# An antibody Fv on the helical and strand face of a Bacillales 3-hydroxybutyryl-CoA dehydrogenase

## The starting complex

The target is 3-hydroxybutyryl-CoA dehydrogenase from Bacillales, an enzyme of acyl-CoA metabolism, and the binder is an antibody Fv. Structures and outcomes alike are computed; no experiment has tested any of them. Residues are numbered sequentially along each chain shown.

Target: MDFQNITIAGSGVLGSQIAYQTAFKGFHVYVYDISAEAIEQAKERISGLKARYRKDLGATEQEVDAAYNRISFSDDLGQAVASADLVIEAIPEVVSIKTDFYQKLGKLAPKKNGLCNELIDPTAKPVC

Starting design: VH: QVQLVQSGGGVVQPGRSLKLSCLASGYSSSYNDMNWVKQRPGRGLEWIGRIESSGGTTHYNQDFKDRFTISRDKSKNTLYLQMNSLRPEDTAVYYCARFFNWGLADWGQGTLVTVSS VL: DIQMTQSPSTLSASVGDRVTITCKASENINNEVSWYQQKPGKAPKLLIYGASTLQTGVPSRFSGSGSGTDFTLTISSLQPDDFATYYCGQNYNMYITFGQGTKVEVK

Modelled complex:
Amino acid sequence: MDFQNITIAGSGVLGSQIAYQTAFKGFHVYVYDISAEAIEQAKERISGLKARYRKDLGATEQEVDAAYNRISFSDDLGQAVASADLVIEAIPEVVSIKTDFYQKLGKLAPKKNGLCNELIDPTAKPVC
Amino acid sequence: QVQLVQSGGGVVQPGRSLKLSCLASGYSSSYNDMNWVKQRPGRGLEWIGRIESSGGTTHYNQDFKDRFTISRDKSKNTLYLQMNSLRPEDTAVYYCARFFNWGLADWGQGTLVTVSS
Amino acid sequence: DIQMTQSPSTLSASVGDRVTITCKASENINNEVSWYQQKPGKAPKLLIYGASTLQTGVPSRFSGSGSGTDFTLTISSLQPDDFATYYCGQNYNMYITFGQGTKVEVK
Repeated sequence: MDFQNITIAGSGVLGSQIAYQTAFKGFHVYVYDISAEAIEQAKERISGLKARYRKDLGATEQEVDAAYNRISFSDDLGQAVASADLVIEAIPEVVSIKTDFYQKLGKLAPKKNGLCNELIDPTAKPVC
Repeated sequence: QVQLVQSGGGVVQPGRSLKLSCLASGYSSSYNDMNWVKQRPGRGLEWIGRIESSGGTTHYNQDFKDRFTISRDKSKNTLYLQMNSLRPEDTAVYYCARFFNWGLADWGQGTLVTVSS
Repeated sequence: DIQMTQSPSTLSASVGDRVTITCKASENINNEVSWYQQKPGKAPKLLIYGASTLQTGVPSRFSGSGSGTDFTLTISSLQPDDFATYYCGQNYNMYITFGQGTKVEVK
């Protein structure tokens, strides 16, 4: 399993926490959401996680800064998934929202490496 | 897609100040950290510092921290470099650059600053 | 303060040559190395990030390898467009450090 580039789709509280923990483990992370406002809120949450990781997990300043550096943000789904090895879905459990997301993903994801890219819904098996 | 257009350079005397500007355009340009990089004529790249896209936290190369200040105006989507107490060794091309894709992915065209008597 | 030591400083090569540039970090930076190309009068251009991943639009003759402290940029078959100065840069933390550069020039 040589996953290096991970996309988190959905930037709410759960998505932001998954993104920072994934980056803390050494992966390169894209955070995708549909609006600039959602991304701005996610950035604030992620910026605040540095302090919590230092206090609660004893992480060093260098470790929390490195995790922060591994995260990029985009409101462009095609950009966010173009190089993804795995997509983790953290979108609200609303059928119409999820359906719209998966339809767009199917059109935008590259086919070259079975893009299915190990898409993971936290409540279901990977979508492919 | 993302474009960084720089301005504000010129010739100044030692000891004076200068403020450089970097105007960003593109819908994802404000989401990621912005940086300043110095390149003296015939020399390599030297990172000056960065400003985080959220909260405005800044980080500096210690060689510049006492004289240079990074700021931004979100309403104008413009990044600034305030350079004080300029010295002849500050003569350089100054680049703004966006940290994206785990590197400095987008660069401005560069602004020449010449510090001479 | 992470230092990046790049070698060689200058490299003479002909079209078609295999070119290898190395960069050594003063401490372990995992894979957090980027490679940049710069032509005279132009801004640098990101070629490779994460030590080995090509930026979109970069020709496949460019490749990167390494982890920890030792990193390599390779051009498998040098083209006329590849004569330029190359920099490694670390971004392991909030502080970015560049190597001193390698000028690749025509033999």

In the starting model, the heavy chain covers the helix around target K43, where Y31 packs on A36, I39 and K43 and E52 forms a salt bridge with K50. Its CDR-H3 lies along the strands, with F100, N101 and W102 all meeting Y30. The light chain sits over the helix from Q62 to R70. There M94 packs on D65 and Y68, and E32 faces R70.

## CDR-L1 and CDR-L2 at the edge of the site

The first design combines light E32D and light T53N. E32 hydrogen-bonds to target H28 and forms a salt bridge with R70, while T53 only grazes N5. The pair ranks far higher than the starting design, so both substitutions are carried forward as the best design so far. D32 keeps the salt bridge but gives up H28, and N53 hydrogen-bonds to Q4. A likely reason is that asparagine offers an amide to a polar neighbour where threonine made little contact, though the two changes are not separated.

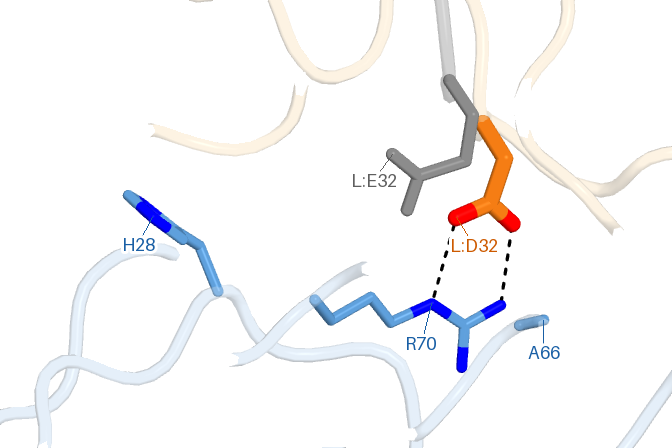
Light E32D near target H28, A66 and R70, with the old side chain in gray, the new one in orange and the target's residues in blue. Only one of the repeated predictions is pictured each time, with dashes for its possible hydrogen bonds; the description keeps to bonds found in a majority of the models.

## CDR-H2 and CDR-L3 over the two helices

The next design carries heavy S54P and light N31S. S54 packs on target K43, and N31 has no steady partner. Predicted affinity falls, and neither substitution is kept. P54 reaches E40, K43 and E44, a wider contact than serine had, and S31 still touches nothing steadily. The contacts do not explain the loss.

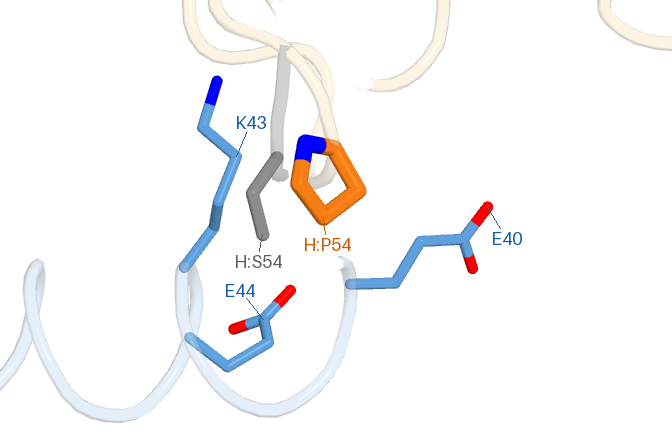
Heavy S54P beside target E40, K43 and E44.

Heavy N101I is then paired with light Y92S. N101 hydrogen-bonds to target Y30 through its side chain and to S72 through its backbone; Y92 packs on Q62 and A66. This design ranks lower, and the best design so far stands. I101 keeps the backbone bond to S72 and packs on H28, but cannot replace the side-chain bond to Y30. S92 hydrogen-bonds to Q62 and no longer packs on A66. Losing polar contact at one position and aromatic surface at the other probably contributes.

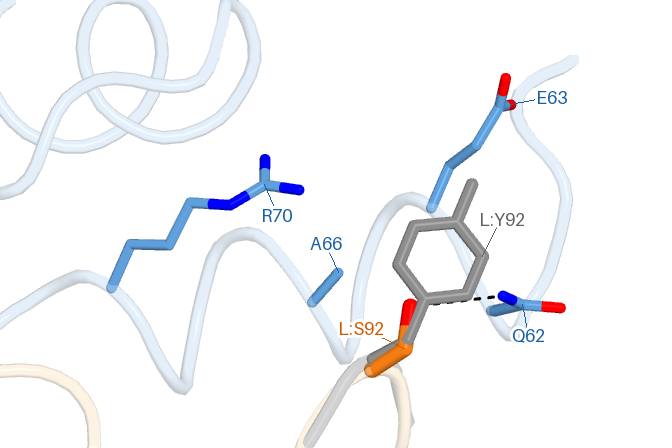
Light Y92S near target Q62, E63, A66 and R70.

Heavy S53N and light N93L follow. S53 packs on target K43 and bonds to it through its backbone, and the backbone of N93 bonds to N69. Together the substitutions are expected to hurt, and they are dropped. N53 still packs on K43 but loses the backbone bond. L93 keeps its bond to N69 and now packs on Q62, perhaps a poor match between a greasy side chain and a polar one.

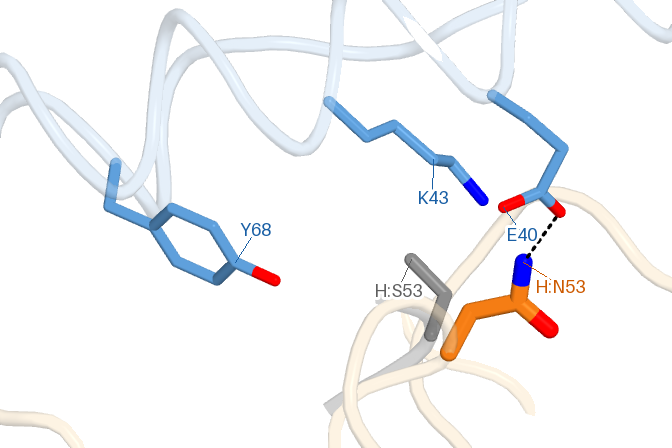
Heavy S53N near target E40, K43 and Y68.

Heavy D33T comes together with light M94N, so both chains change where they meet Y68. D33 hydrogen-bonds to and packs on that tyrosine, and M94 packs on it and on D65. Predicted affinity falls sharply, and the design is set aside. T33 finds no steady contact, while N94 hydrogen-bonds to D65 but leaves Y68. The likely cost is contact with Y68 from both sides, though the shares of the two substitutions remain unknown.

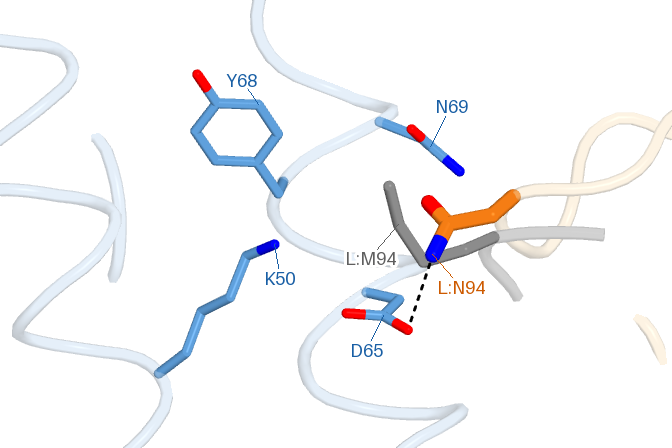
Light M94N near target K50, D65, Y68 and N69.

## CDR-H1 and CDR-H3 between strand and helix

Heavy N32L and heavy F99I are made together. The side chain of N32 hydrogen-bonds to the backbone of target F73, and F99 packs on N69. The result ranks lower than the best design so far, which is retained. L32 merely brushes K43, I99 has no steady contact, and the whole pose shifts. Leucine cannot make the hydrogen bond that asparagine did, which may be part of the reason.

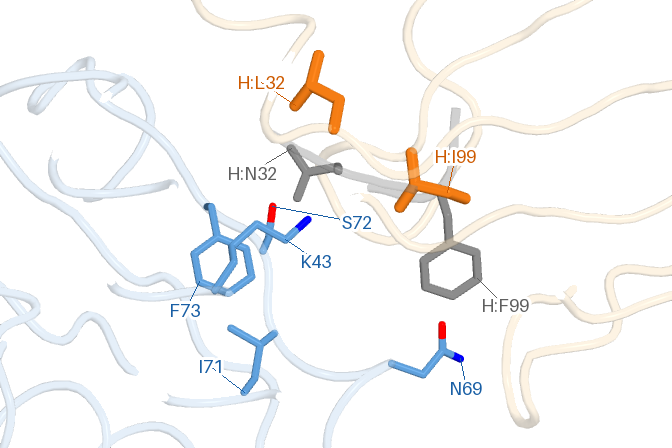
Heavy N32L and F99I near target K43, N69, I71, S72 and F73.

## CDR-L1 and the tip of CDR-H3

Light D32Y is now tried with light N53T, which restores the starting residue at position 53. D32 holds its salt bridge with target R70, and N53 its hydrogen bond to Q4. The pair is expected to hurt badly and is not adopted. Y32 packs on H28 and R70 and hydrogen-bonds to R70 and to the backbone of G26, while T53 again makes only slight contact. Despite these new contacts, tyrosine brings no negative charge to face the arginine, a plausible reason for the drop.

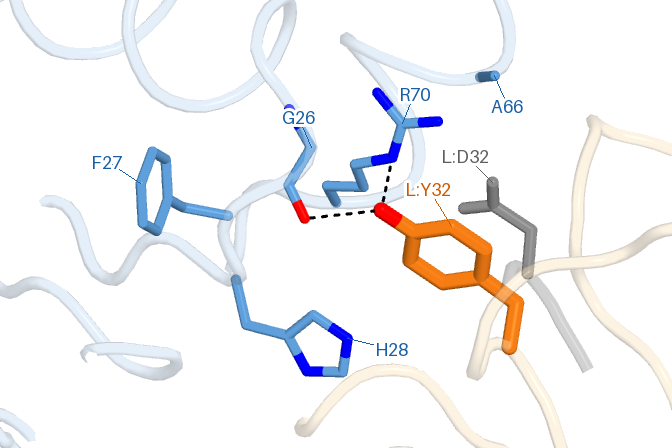
Light D32Y near target G26, F27, H28, A66 and R70.

Heavy N101F is joined by a second trial of light N93L. N101 still bonds to target Y30 and S72, and N93 to N69. Predicted affinity drops by a large margin, leaving the best design so far in place. Neither new residue can be placed with confidence, so no new contacts can be described. Phenylalanine is bulkier than asparagine and cannot hydrogen-bond through its side chain, which may make it a poor fit here.

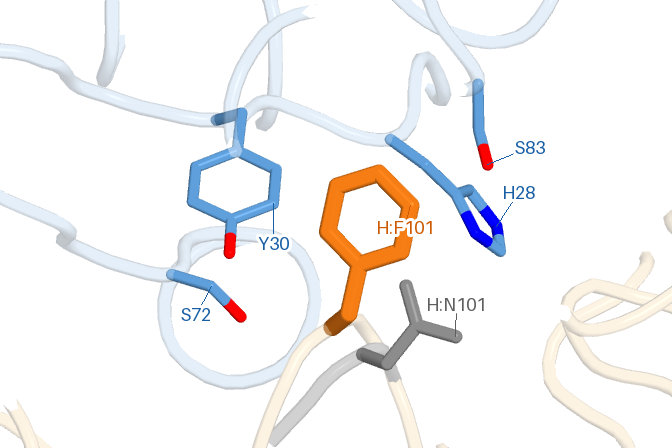
Heavy N101F near target H28, Y30, S72 and S83.

Heavy N101Y is tested with heavy Y27L. Y27 lies at the margin, just touching target D75, and N101 makes the same bonds as before. This design ranks far lower and goes no further. Y101 packs on Y30, keeps the backbone bond to S72 and adds a hydrogen bond to S83, but the bond to Y30 is gone. L27 packs on D75 and D76, where a greasy side chain beside two acids is probably unfavourable.

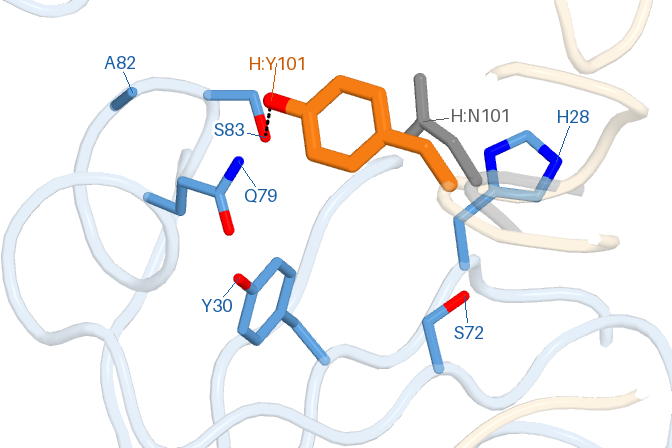
Heavy N101Y near target H28, Y30, S72, Q79, A82 and S83.

Heavy N101Q and heavy W102Y alter neighbouring residues. N101 is bonded to target Y30 and S72, and W102 packs on H28 and R70. The computed ranking falls far below that of the best design so far, which is unchanged. Q101 packs on Y30 and keeps the backbone bond to S72, but not the side-chain bond to Y30. Y102 still packs on H28 and R70 and gains a hydrogen bond to the backbone of V29. Tyrosine's smaller aromatic surface may be one cost.

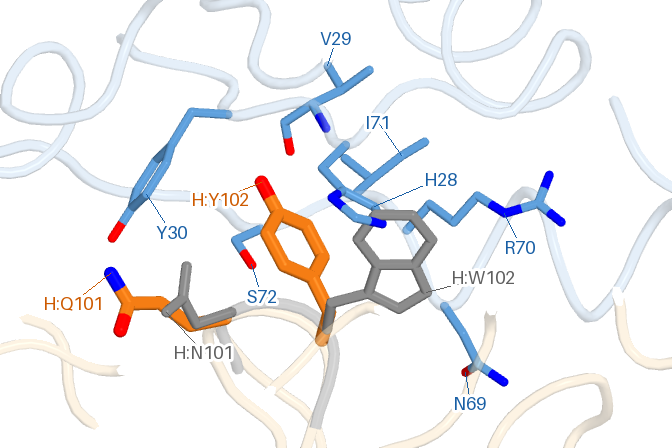
Heavy W102Y and N101Q near target H28, V29, Y30, N69, R70, I71 and S72.

Light N30S and light N91H return to the light chain. N30 barely reaches target R70, and N91 bonds to N69 through its backbone. Predicted affinity is essentially unchanged, and the substitutions are not carried forward. S30 remains at the margin, and H91 keeps the same backbone bond. That bond does not depend directly on side-chain identity, which probably explains the tolerance.

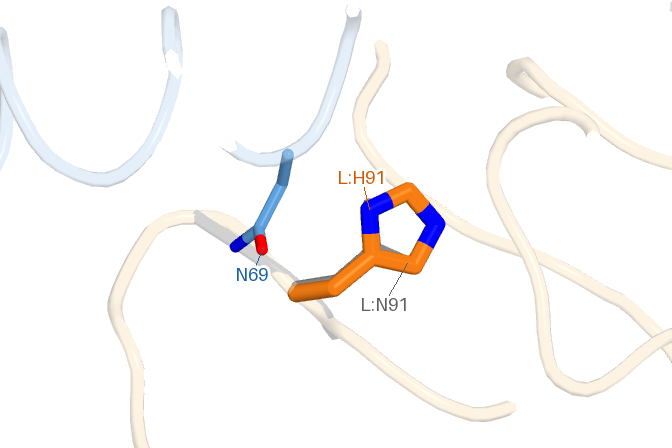
Light N91H beside target N69.

## CDR-H1, CDR-H2 and heavy position 100

Heavy Y31K and heavy E52Y change two large contacts. Y31 packs on target A36, I39, F73 and D75 and hydrogen-bonds to D75; E52 pairs with K50 and packs on Y68. The design ranks far lower and is discarded. K31 only skims A36 and D75, and Y52 has no steady contact. Lysine lacks the aromatic surface that tyrosine laid on this patch, a likely part of the loss.

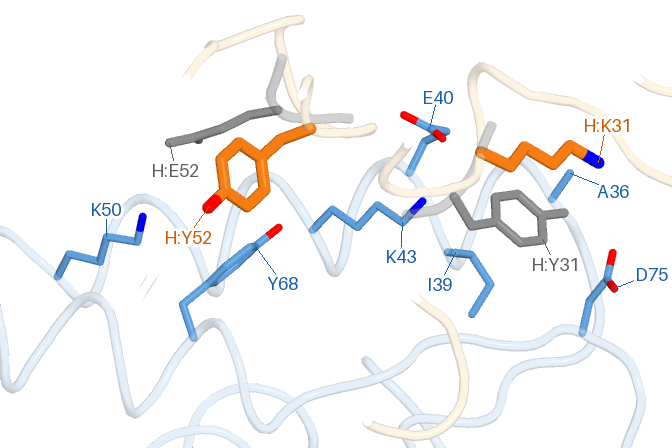
Heavy Y31K and E52Y near target A36, I39, E40, K43, K50, Y68 and D75.

Heavy Y27T is combined with heavy F100L. Y27 makes slight contact with target D75, and F100 packs on Y30, S72 and Q79. Predicted affinity falls, so the best design so far remains. T27 has no steady contact, and L100 packs on Y30 alone, while W102 gains packing on N5, V29 and Y30. With contacts both lost and gained, the cause is unclear.

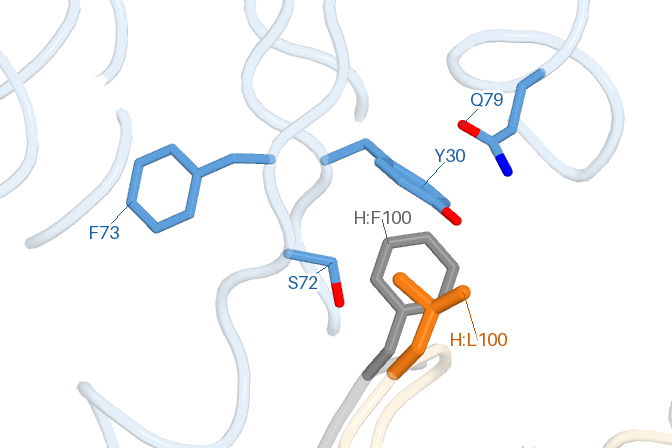
Heavy F100L near target Y30, S72, F73 and Q79.

Heavy S54P returns, now with heavy F100G. S54 packs on target K43, and F100 on Y30, S72 and Q79. This pair ranks higher, and both substitutions are carried forward. P54 again packs on E40, K43 and E44, while G100 barely meets S72. D33 gains a salt bridge with K43, though E52 loses its own with K50. Since proline made the same contacts in a design that ranked lower, they cannot alone explain the gain. Removing the bulky side chain at position 100 may help, but no design isolates it.

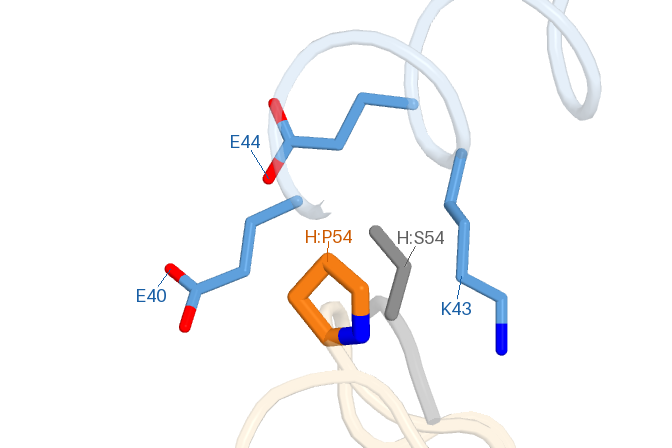
Heavy S54P beside target E40, K43 and E44.

## The complete interface

The last design is the best overall and ranks far higher than the starting one. It carries light E32D and T53N with heavy S54P and F100G.

Final design: VH: QVQLVQSGGGVVQPGRSLKLSCLASGYSSSYNDMNWVKQRPGRGLEWIGRIESPGGTTHYNQDFKDRFTISRDKSKNTLYLQMNSLRPEDTAVYYCARFGNWGLADWGQGTLVTVSS VL: DIQMTQSPSTLSASVGDRVTITCKASENINNDVSWYQQKPGKAPKLLIYGASNLQTGVPSRFSGSGSGTDFTLTISSLQPDDFATYYCGQNYNMYITFGQGTKVEVK

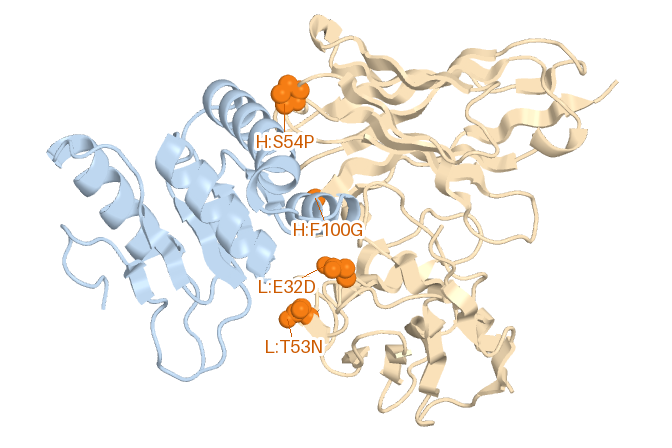
The whole final complex, with the target in pale blue, the binder in pale orange and the side chains that differ from the start as orange spheres.

## What this target wants from a binder

The predictions favor an aromatic residue at heavy 31, where tyrosine spans A36, I39, F73 and D75, and an acid at heavy 33, which meets Y68 and, in the final model, K43. They also favor tryptophan at heavy 102, against H28 and R70. Each of these positions was changed only alongside another, so its own weight is uncertain.

Heavy 101 gives the most consistent pattern. Isoleucine, phenylalanine, tyrosine and glutamine all appear in designs that rank lower, and asparagine's side-chain bond to Y30 is seen with none of them. A small polar residue seems best here, although every test included a second substitution.

On the light chain, a short acid at position 32 suits R70. Asparagine at 53 suits Q4, but these two positions always changed together. Methionine at 94 and tyrosine at 92 appear to supply useful packing on the helix, while position 91 tolerates histidine because its backbone makes the contact.

Heavy 54 and 100 call for more caution. Proline at 54 appears in both a lower- and a higher-ranking design, and glycine at 100 ranks well only in proline's company. More contact is therefore no guarantee of a better prediction. What the predictions advise against is losing the acid facing R70, placing bulky or greasy side chains at heavy 101, and giving up the aromatic surface at heavy 31.